How does a protein take hold of a surface that is part helix and part open loop? On the helix, charged and polar side chains lie around a greasy methionine. In the loop, isoleucines sit along a backbone with hydrogen bonds to offer. A binder has to cover the greasy parts without stranding the polar ones.

Our target is the AP2-like integrase N-terminal domain-containing protein from Lactobacillaceae, or possibly one domain of it: MLFFGNHGDYEVTCKFLDKKGQRIAKKRICHNVSKKEARDGMMNYITNQFSESIDIAHPIKVVAKPTTSR

Our starting binder is a nanobody: QVQLQESGGGLVQAGGSLRLSCAASGRTSSTLSIGWFRQAPGKEREFVATIFLSGGGTYYTDSVKGRFTISRDNAKNTVYLQMNSLKPDDTAVYYCAARTTFVGALADPESYQYWGQGTQVTVSS

Co-folded model of the target and the binder:
């Protein structure tokens, strides 16, 4: 059983530490995607925008929640 | 339930190149990233590089930036580490590891749930 038809809207939050010691939180709304696609899309966004800024020795956390927001 | 197999290690002269492969099998659909760690005799296991399997992001420890390139071939479920301009300090057992959670530090071995058995890289002067 595959669940490729479970598309919806997700609010995705990513929290990380930058190399200057600042706590960064980014939030995006992802439309018409699976939960996996929403989390993968967030990591792609974070990598493209912040890859050299991320302190890779500190935890990264990505959470996706269903939402009806635009 | 992820099995990882490294290959491509060996003996190489300083300044040379080597490509390591990490073939993933089993239930790989939950794998978020595959990384490389290395351990020299008498030292702790250290982070080298990691790549996210969706989205294409890559991360490196500072000492290998510009010399090593991590890449993936999704059709083969394989991750590569291209190692150029090798130095004797790069001598170590290289391990690939799979991360299946969205929590934890990218450079922390404890963030990785599945590990290969390692491949020896020896760089002579």
């Amino acid at each position: 059983m595959l669940f490729f038809g479970n598309h919806g809207d997700y609010e995705v939050t990513c929290k990380f530490l930058d190399k200057k010691g600042q706590r960064i939180a980014k939030k995006r709304i992802c439309h018409n995607v699976s939960k996996k696609e929403a989390r993968d899309g967030m990591m792609n966004y974070i990598t493209n925008q912040f890859s050299e800024s991320i302190d890779i020795a500190h935890p990264i956390k990505v959470v996706a929640k269903p939402t009806t927001s635009r | 339930q992820v099995q990882l197999q490294e290959s491509g290690g060996g003996l190489v002269q300083a300044g040379g190149s080597l490509r390591l492969s990490c073939a993933a099998s089993g239930r790989t659909s939950s794998t978020l990233s595959i990384g490389w760690f290395r351990q020299a005799p008498g030292k702790e296991r250290e982070f080298v590089a990691t790549i996210f399997l969706s989205g294409g992001g890559t991360y490196y420890t500072d000492s290998v930036k510009g010399r090593f390139t991590i890449s993936r071939d999704n059709a083969k479920n394989t991750v590569y580490l291209q190692m150029n301009s090798l130095k004797p300090d790069d001598t170590a057992v290289y391990y690939c590891a799979a991360r299946t959670t969205f929590v934890g530090a990218l450079a922390d071995p404890e963030s990785y749930q599945y590990w290969g058995q390692g491949t020896q890289v020896t760089v002579s002067s």

I number each chain sequentially, without an antibody scheme. Every structure and binding outcome here is computed, and none is measured.

At the outset, the binder's CDR2 loop rests mainly on the target's helix, while CDR3 pairs backbone to backbone with the target's loop. Each step changes the best binder so far, the current lead, and is compared with it.

We begin in CDR3 with Leu106Ile and Ala107Thr. Both original residues pack against the target's Ile56 and hydrogen-bond to it through the backbone, and Leu106 also reaches its Ile60. Where these changes are made, predicted affinity slips, so we drop them. The variant has no reliable pose. Both new side chains branch next to the backbone, which may crowd the pairing.

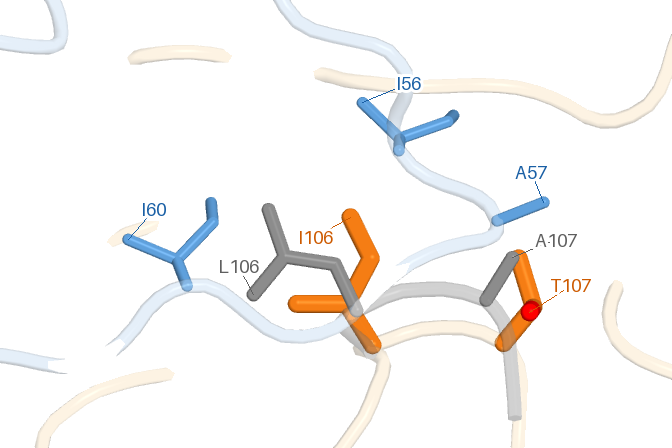
Leu106Ile and Ala107Thr near the target's Ile56, Ala57 and Ile60, with old side chains gray, new ones orange and target residues blue. Here and below, any dashes link polar atoms that lie close in one sampled model; the discussion ignores those that don't recur across predictions.

Next is Val103Ile, where the valine leans on the target's Lys61. With this change, the binder is predicted to grip about the same, and the lead stays. The model cannot place this variant with confidence, but an extra carbon seems to offer little.

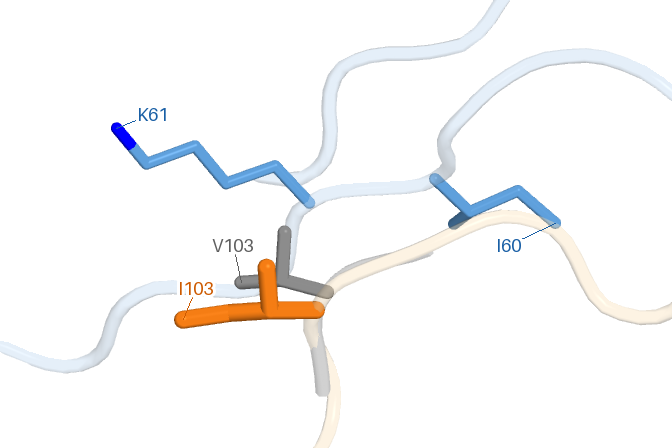
Val103Ile beside the target's Ile60 and Lys61.

Now take Phe102Tyr with Ala105Phe. Phe102 lies against the target's Arg39, Met43 and Val62, sharing a backbone hydrogen bond with that valine, while Ala105 touches its Ala57 and His58. My guess, from the prediction, is that the pair weakens binding, so we leave it. No dependable pose emerges. A ring may not fit in the alanine's place, or the hydroxyl may be unwelcome near the methionine.

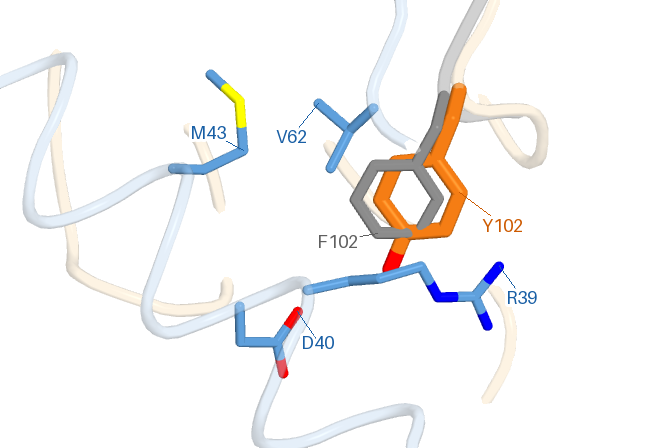
Phe102Tyr, laid onto the earlier design's pose, with the target's Arg39, Asp40, Met43 and Val62.

Step four is Val103His, again at the valine touching the target's Lys61. Where histidine goes in, computed affinity climbs, giving us a new lead. His103 still rests on that lysine. Elsewhere, the backbone of the binder's Gly55 gains a hydrogen bond to the target's Asn44, and Phe102 loses its bond to the target's Val62. The binder may settle differently, though this trade does not clearly explain the gain.

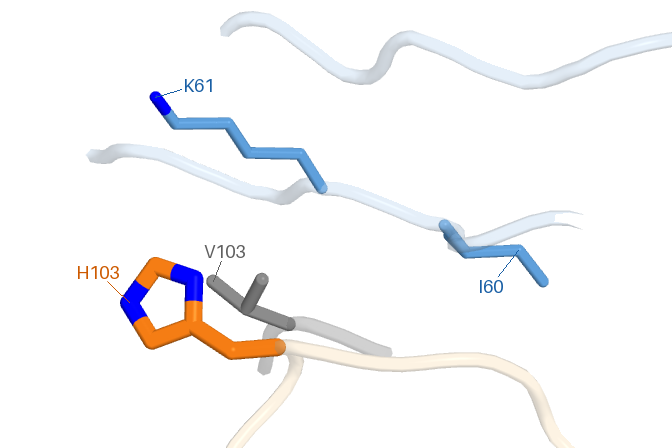
Val103His beside the target's Ile60 and Lys61.

Step five combines Ser54Asp, His103Glu, Gly104Met and Leu106Val. Ser54 touches the target's Asp40 and hydrogen-bonds to its Asn44, and His103 meets its Lys61. Gly104 and Leu106 pair with the target's backbone at Ile60 and Ile56, the leucine packing on both. With this set, the predicted grip is far worse, and we discard it. Without a trustworthy pose, I can only suggest causes: the new aspartate may repel the target's Asp40, and replacing glycine may distort the pairing.

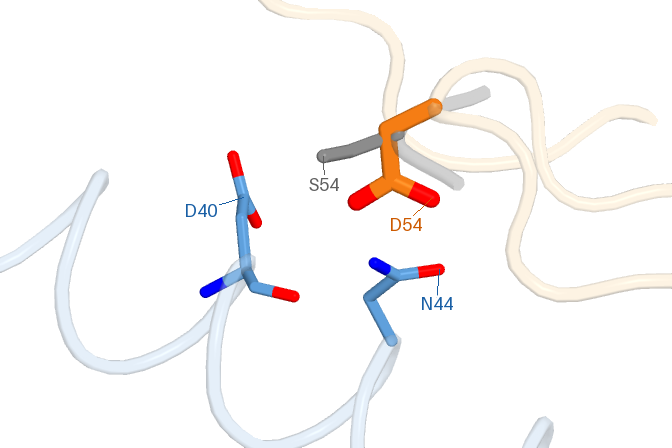
Ser54Asp near the target's Asp40 and Asn44.

In CDR2 we try Gly57Ala and Tyr59Ser. The glycine only grazes the target's Thr47, whereas the tyrosine spreads across its Thr47, Ser51, Ile54 and Ile56. My guess, following the model, is that these changes weaken binding, so the lead stands. The pose is uncertain, but serine probably cannot replace the ring's broad coverage.

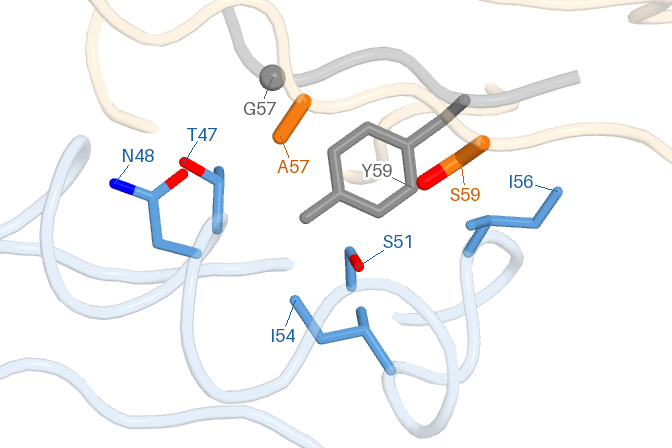
Tyr59Ser and Gly57Ala with the target's Thr47, Asn48, Ser51, Ile54 and Ile56.

Step seven brings Gly55Asn, Gly57Ile, Thr100Val and Ser111Thr. Gly55 has its backbone bond to the target's Asn44, Gly57 skims its Thr47, and the other two make no lasting contact. Where these changes are made, predicted affinity climbs sharply, and all four enter the lead.

Asn55 hydrogen-bonds to the target's Thr47 and the backbone of its Asn44, while Ile57 packs against its Thr47 and Asn48. The backbones of Val100 and Ser30 now bond to the target's Lys36, and Leu32 settles on its Asp40 and Met43. Thr111 makes no steady contact, and Phe102 leaves the target's Val62. Side chains in place of glycines plausibly fill space along the helix, but no single change can claim the credit.

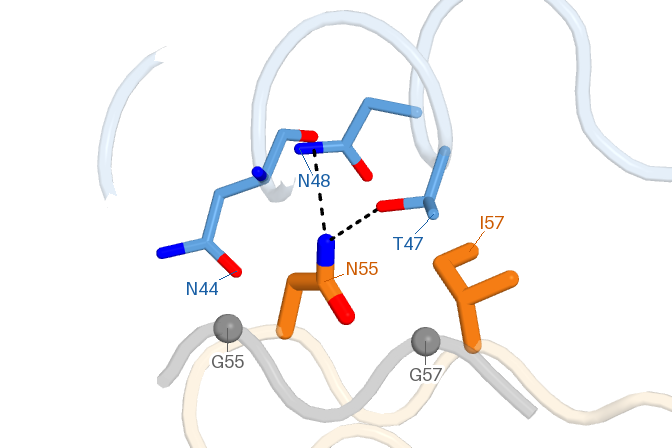
Gly55Asn and Gly57Ile with the target's Asn44, Thr47 and Asn48.

Next come Thr31Ile, Ser33Ala and Ile34Met, at CDR1 positions with no steady target contact, plus Asn55Gly, at the asparagine bonded to the target's Asn44 and Thr47. With these, the modelled grip is far worse, and we keep none. The new CDR1 residues also stay clear of the target, and Gly55 merely brushes its Asn44. Phe102 and His103 pick up some packing, but the bonds to the target's Lys36 vanish and Leu32 leaves its Met43. Losing the asparagine is a likely cause, although CDR1 may also shift.

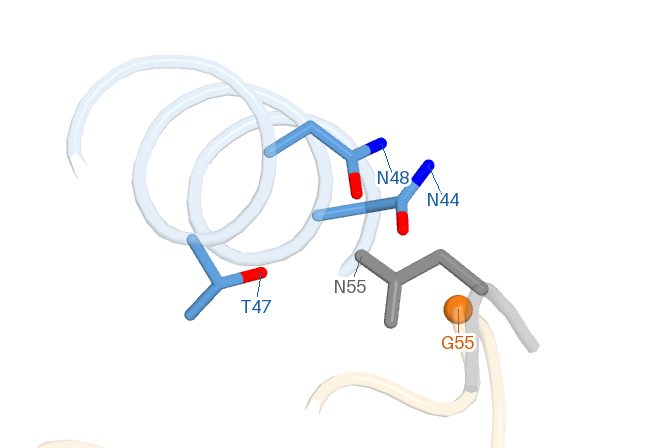
Asn55Gly with the target's Asn44, Thr47 and Asn48.

Step nine is Leu32Trp, Ile57Leu, Phe102Tyr and Leu106Ile. Leu32 covers the target's Asp40 and Met43, and Ile57 its Thr47 and Asn48. Phe102 packs on the target's Met43 and Ile60, with its backbone bonded to Arg39, and Leu106 holds the target's Ile56 and Ile60. My guess, from the calculation, is that this set greatly weakens binding, so the lead is unchanged.

Trp32, Leu57 and Ile106 keep the same partners, and Tyr102 bonds to the target's Arg39 while trading its Ile60 for Val62. New hydrogen bonds appear elsewhere, but those to the target's Lys36 and the backbone of its Asn44 go. Altered shapes may nudge the binder out of position.

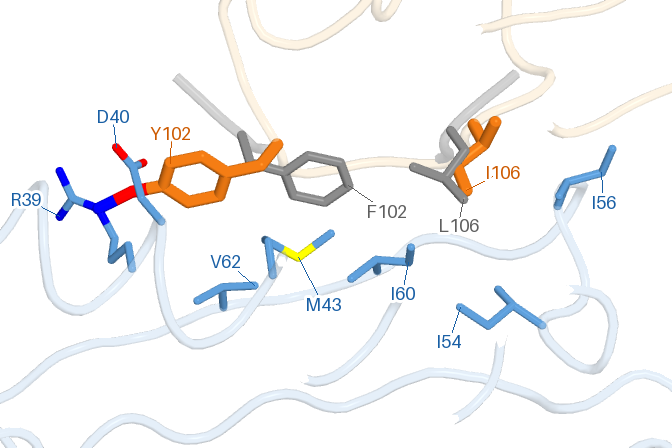
Phe102Tyr and Leu106Ile among the target's Arg39, Asp40, Met43, Ile54, Ile56, Ile60 and Val62.

Now consider Asn55Ser and Ile57Asn. The asparagine bonds to the target's Asn44 and Thr47, and the isoleucine covers its Thr47 and Asn48. Where both are replaced, expected affinity falls steeply, and we move on without them. Ser55 scarcely reaches the target's Thr47. Asn57 touches that threonine and bonds to its backbone, but gives up Asn48. The binder's Tyr59 gains a hydrogen bond and its Lys65 a salt bridge to the target's Glu52, while Ser30 and Leu32 lose the target's Lys36 and Met43, respectively. Extra polar contacts apparently cannot repay the lost fit.

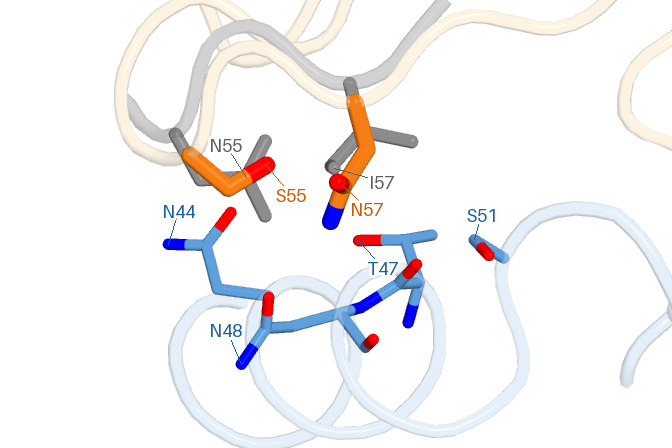
Ile57Asn and Asn55Ser with the target's Asn44, Thr47, Asn48 and Ser51.

Step eleven joins Ser33Ala, Asn55Ile, Ile57Thr and Val100Gly. Ser33 has no steady partner, Asn55 and Ile57 hold the helix around the target's Thr47, and Val100's backbone bonds to its Lys36. With these changes, the binder is predicted to grip far worse, so they go no further. No pose is convincing. Isoleucine cannot make asparagine's side-chain hydrogen bonds, and glycine may loosen CDR3.

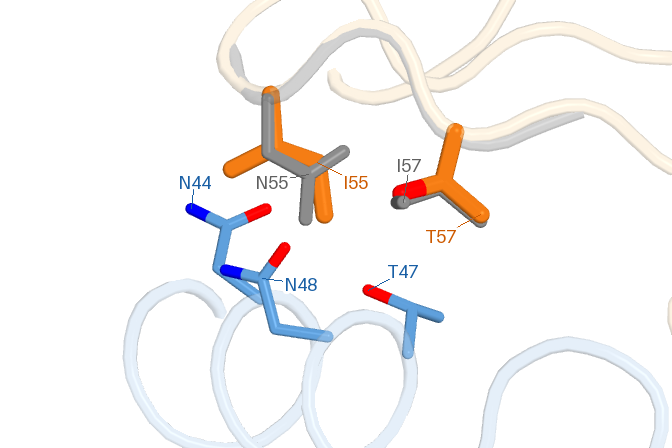
Asn55Ile and Ile57Thr, laid onto the earlier design's pose, with the target's Asn44, Thr47 and Asn48.

Then we have Tyr59Ser with Val100Ile. The tyrosine covers the target's Thr47, Ser51 and Ile56 and bonds to that serine's backbone, while Val100 bonds to its Lys36. My guess, on the model's evidence, is that binding weakens greatly, and the lead holds. Ser59 hardly meets the target's Ile56, and Ile100 has no steady contact. Ser54 and His103 gain hydrogen bonds, but Ser30 and Leu32 let go of the helix. As in step six, I suspect the missing ring, though it never changes alone.

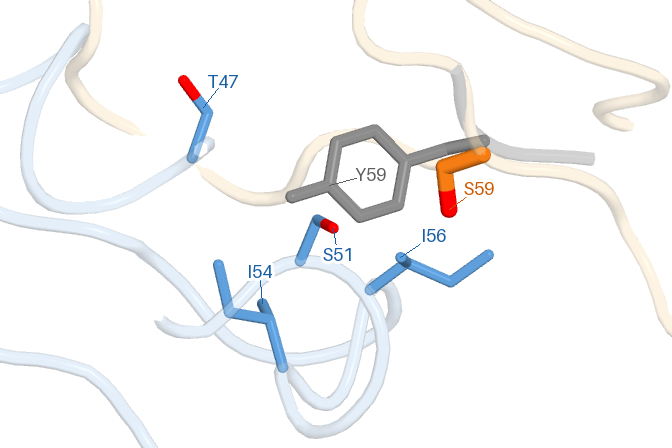
Tyr59Ser with the target's Thr47, Ser51, Ile54 and Ile56.

Step thirteen is Ser33Ala, Ser54Ile, Asn55Gly and Val100Gly. Ser33 has no regular partner, Ser54 grazes the target's Asn44, Asn55 bonds to its Asn44 and Thr47, and Val100 to its Lys36. Where these changes are made, computed affinity drops a long way, and we set them aside. The binder's Ile54 and Gly55 only brush the helix, while Ala33 and Gly100 have no steady contact. Ser30 and Leu32 lose their hold, despite gains at Phe102 and His103. The glycines probably remove both contacts and loop support.

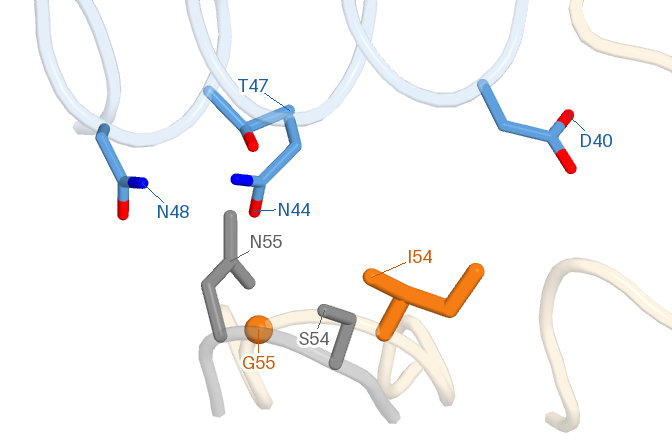
Asn55Gly and Ser54Ile with the target's Asp40, Asn44, Thr47 and Asn48.

Next are Arg99Leu and Gln113Asp, at CDR3 positions that make no steady contact with the target. With this pair, the binder is predicted to grip better, and it becomes the current lead. Neither new residue holds the target either, so contacts do not explain the result. A more negative binder might suit this lysine-rich target, or CDR3 might be better supported.

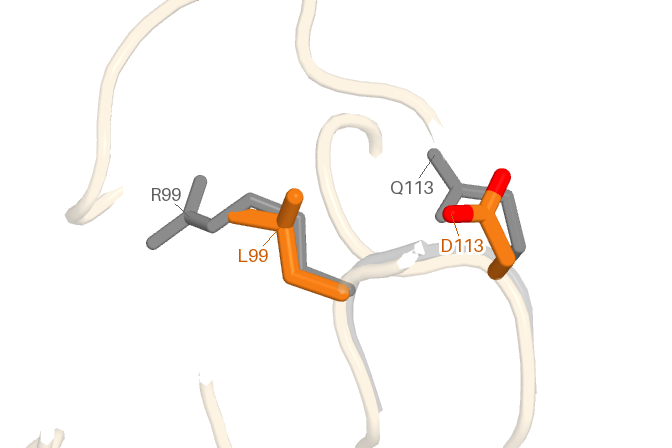
Arg99Leu and Gln113Asp, with no target residue near enough to draw.

Now Leu32Asn alters the leucine lying on the target's Asp40 and Met43. My guess, from the prediction, is that it weakens binding, so leucine stays. Asn32 hydrogen-bonds to that aspartate but leaves the methionine. Ser54 and Asn55 gain contacts, while Ile57, Val100 and Phe102 lose theirs with the target's Asn48, Lys36 and Arg39, respectively. This lone change suggests that nonpolar cover is worth more here than a hydrogen bond.

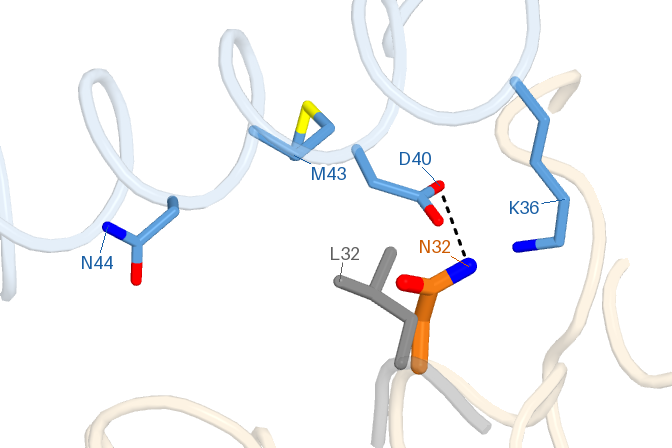
Leu32Asn with the target's Lys36, Asp40, Met43 and Asn44.

Step sixteen is Ser30Ala, at the serine whose backbone bonds to the target's Lys36. Where alanine goes in, predicted affinity is essentially preserved, and the lead keeps its serine. Ala30 makes the same bond, presumably because it needs no side-chain hydroxyl.

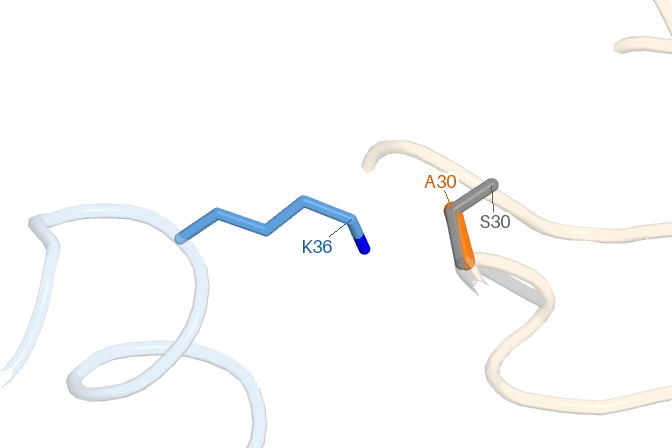
Ser30Ala beside the target's Lys36.

The best design is therefore the one from step fourteen, carrying Gly55Asn, Gly57Ile, Arg99Leu, Thr100Val, Val103His, Ser111Thr and Gln113Asp. It is predicted to bind far better than the start, with a confidently modelled interface.

Here is its sequence: QVQLQESGGGLVQAGGSLRLSCAASGRTSSTLSIGWFRQAPGKEREFVATIFLSNGITYYTDSVKGRFTISRDNAKNTVYLQMNSLKPDDTAVYYCAALVTFHGALADPETYDYWGQGTQVTVSS

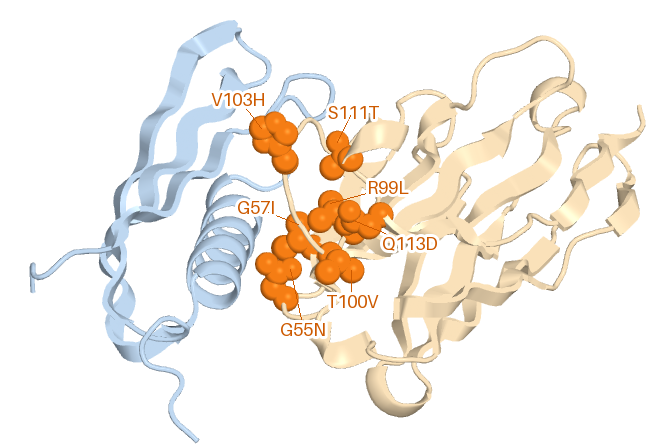
The whole final complex, with the target pale blue, the binder pale orange and side chains that differ from the start as orange spheres.

So what does this target want? Along its helix, the predictions favor nonpolar cover for Met43, supplied by the binder's Leu32, Phe52 and Phe102. Around the target's Asn44, Thr47 and Asn48, they favor a hydrogen-bonding asparagine at binder position 55 beside an isoleucine at 57, with the broad ring of Tyr59 reaching on to the target's loop. They also favor binder backbone at 30 and 100 placed to meet the target's Lys36.

Along the target's loop, the favored design keeps Gly104, Leu106 and Ala107 for backbone pairing with the target's Ile60 and Ile56, a small residue at 105, and histidine at 103. The predictions argue against a small polar residue at binder position 32 and, less certainly because the changes come in groups, against shrinking 55 or 59, putting glycine at 100, branching next to the backbone at 106, or setting an acid beside the target's Asp40. Above all, they favor keeping the fit along the helix over collecting extra hydrogen bonds.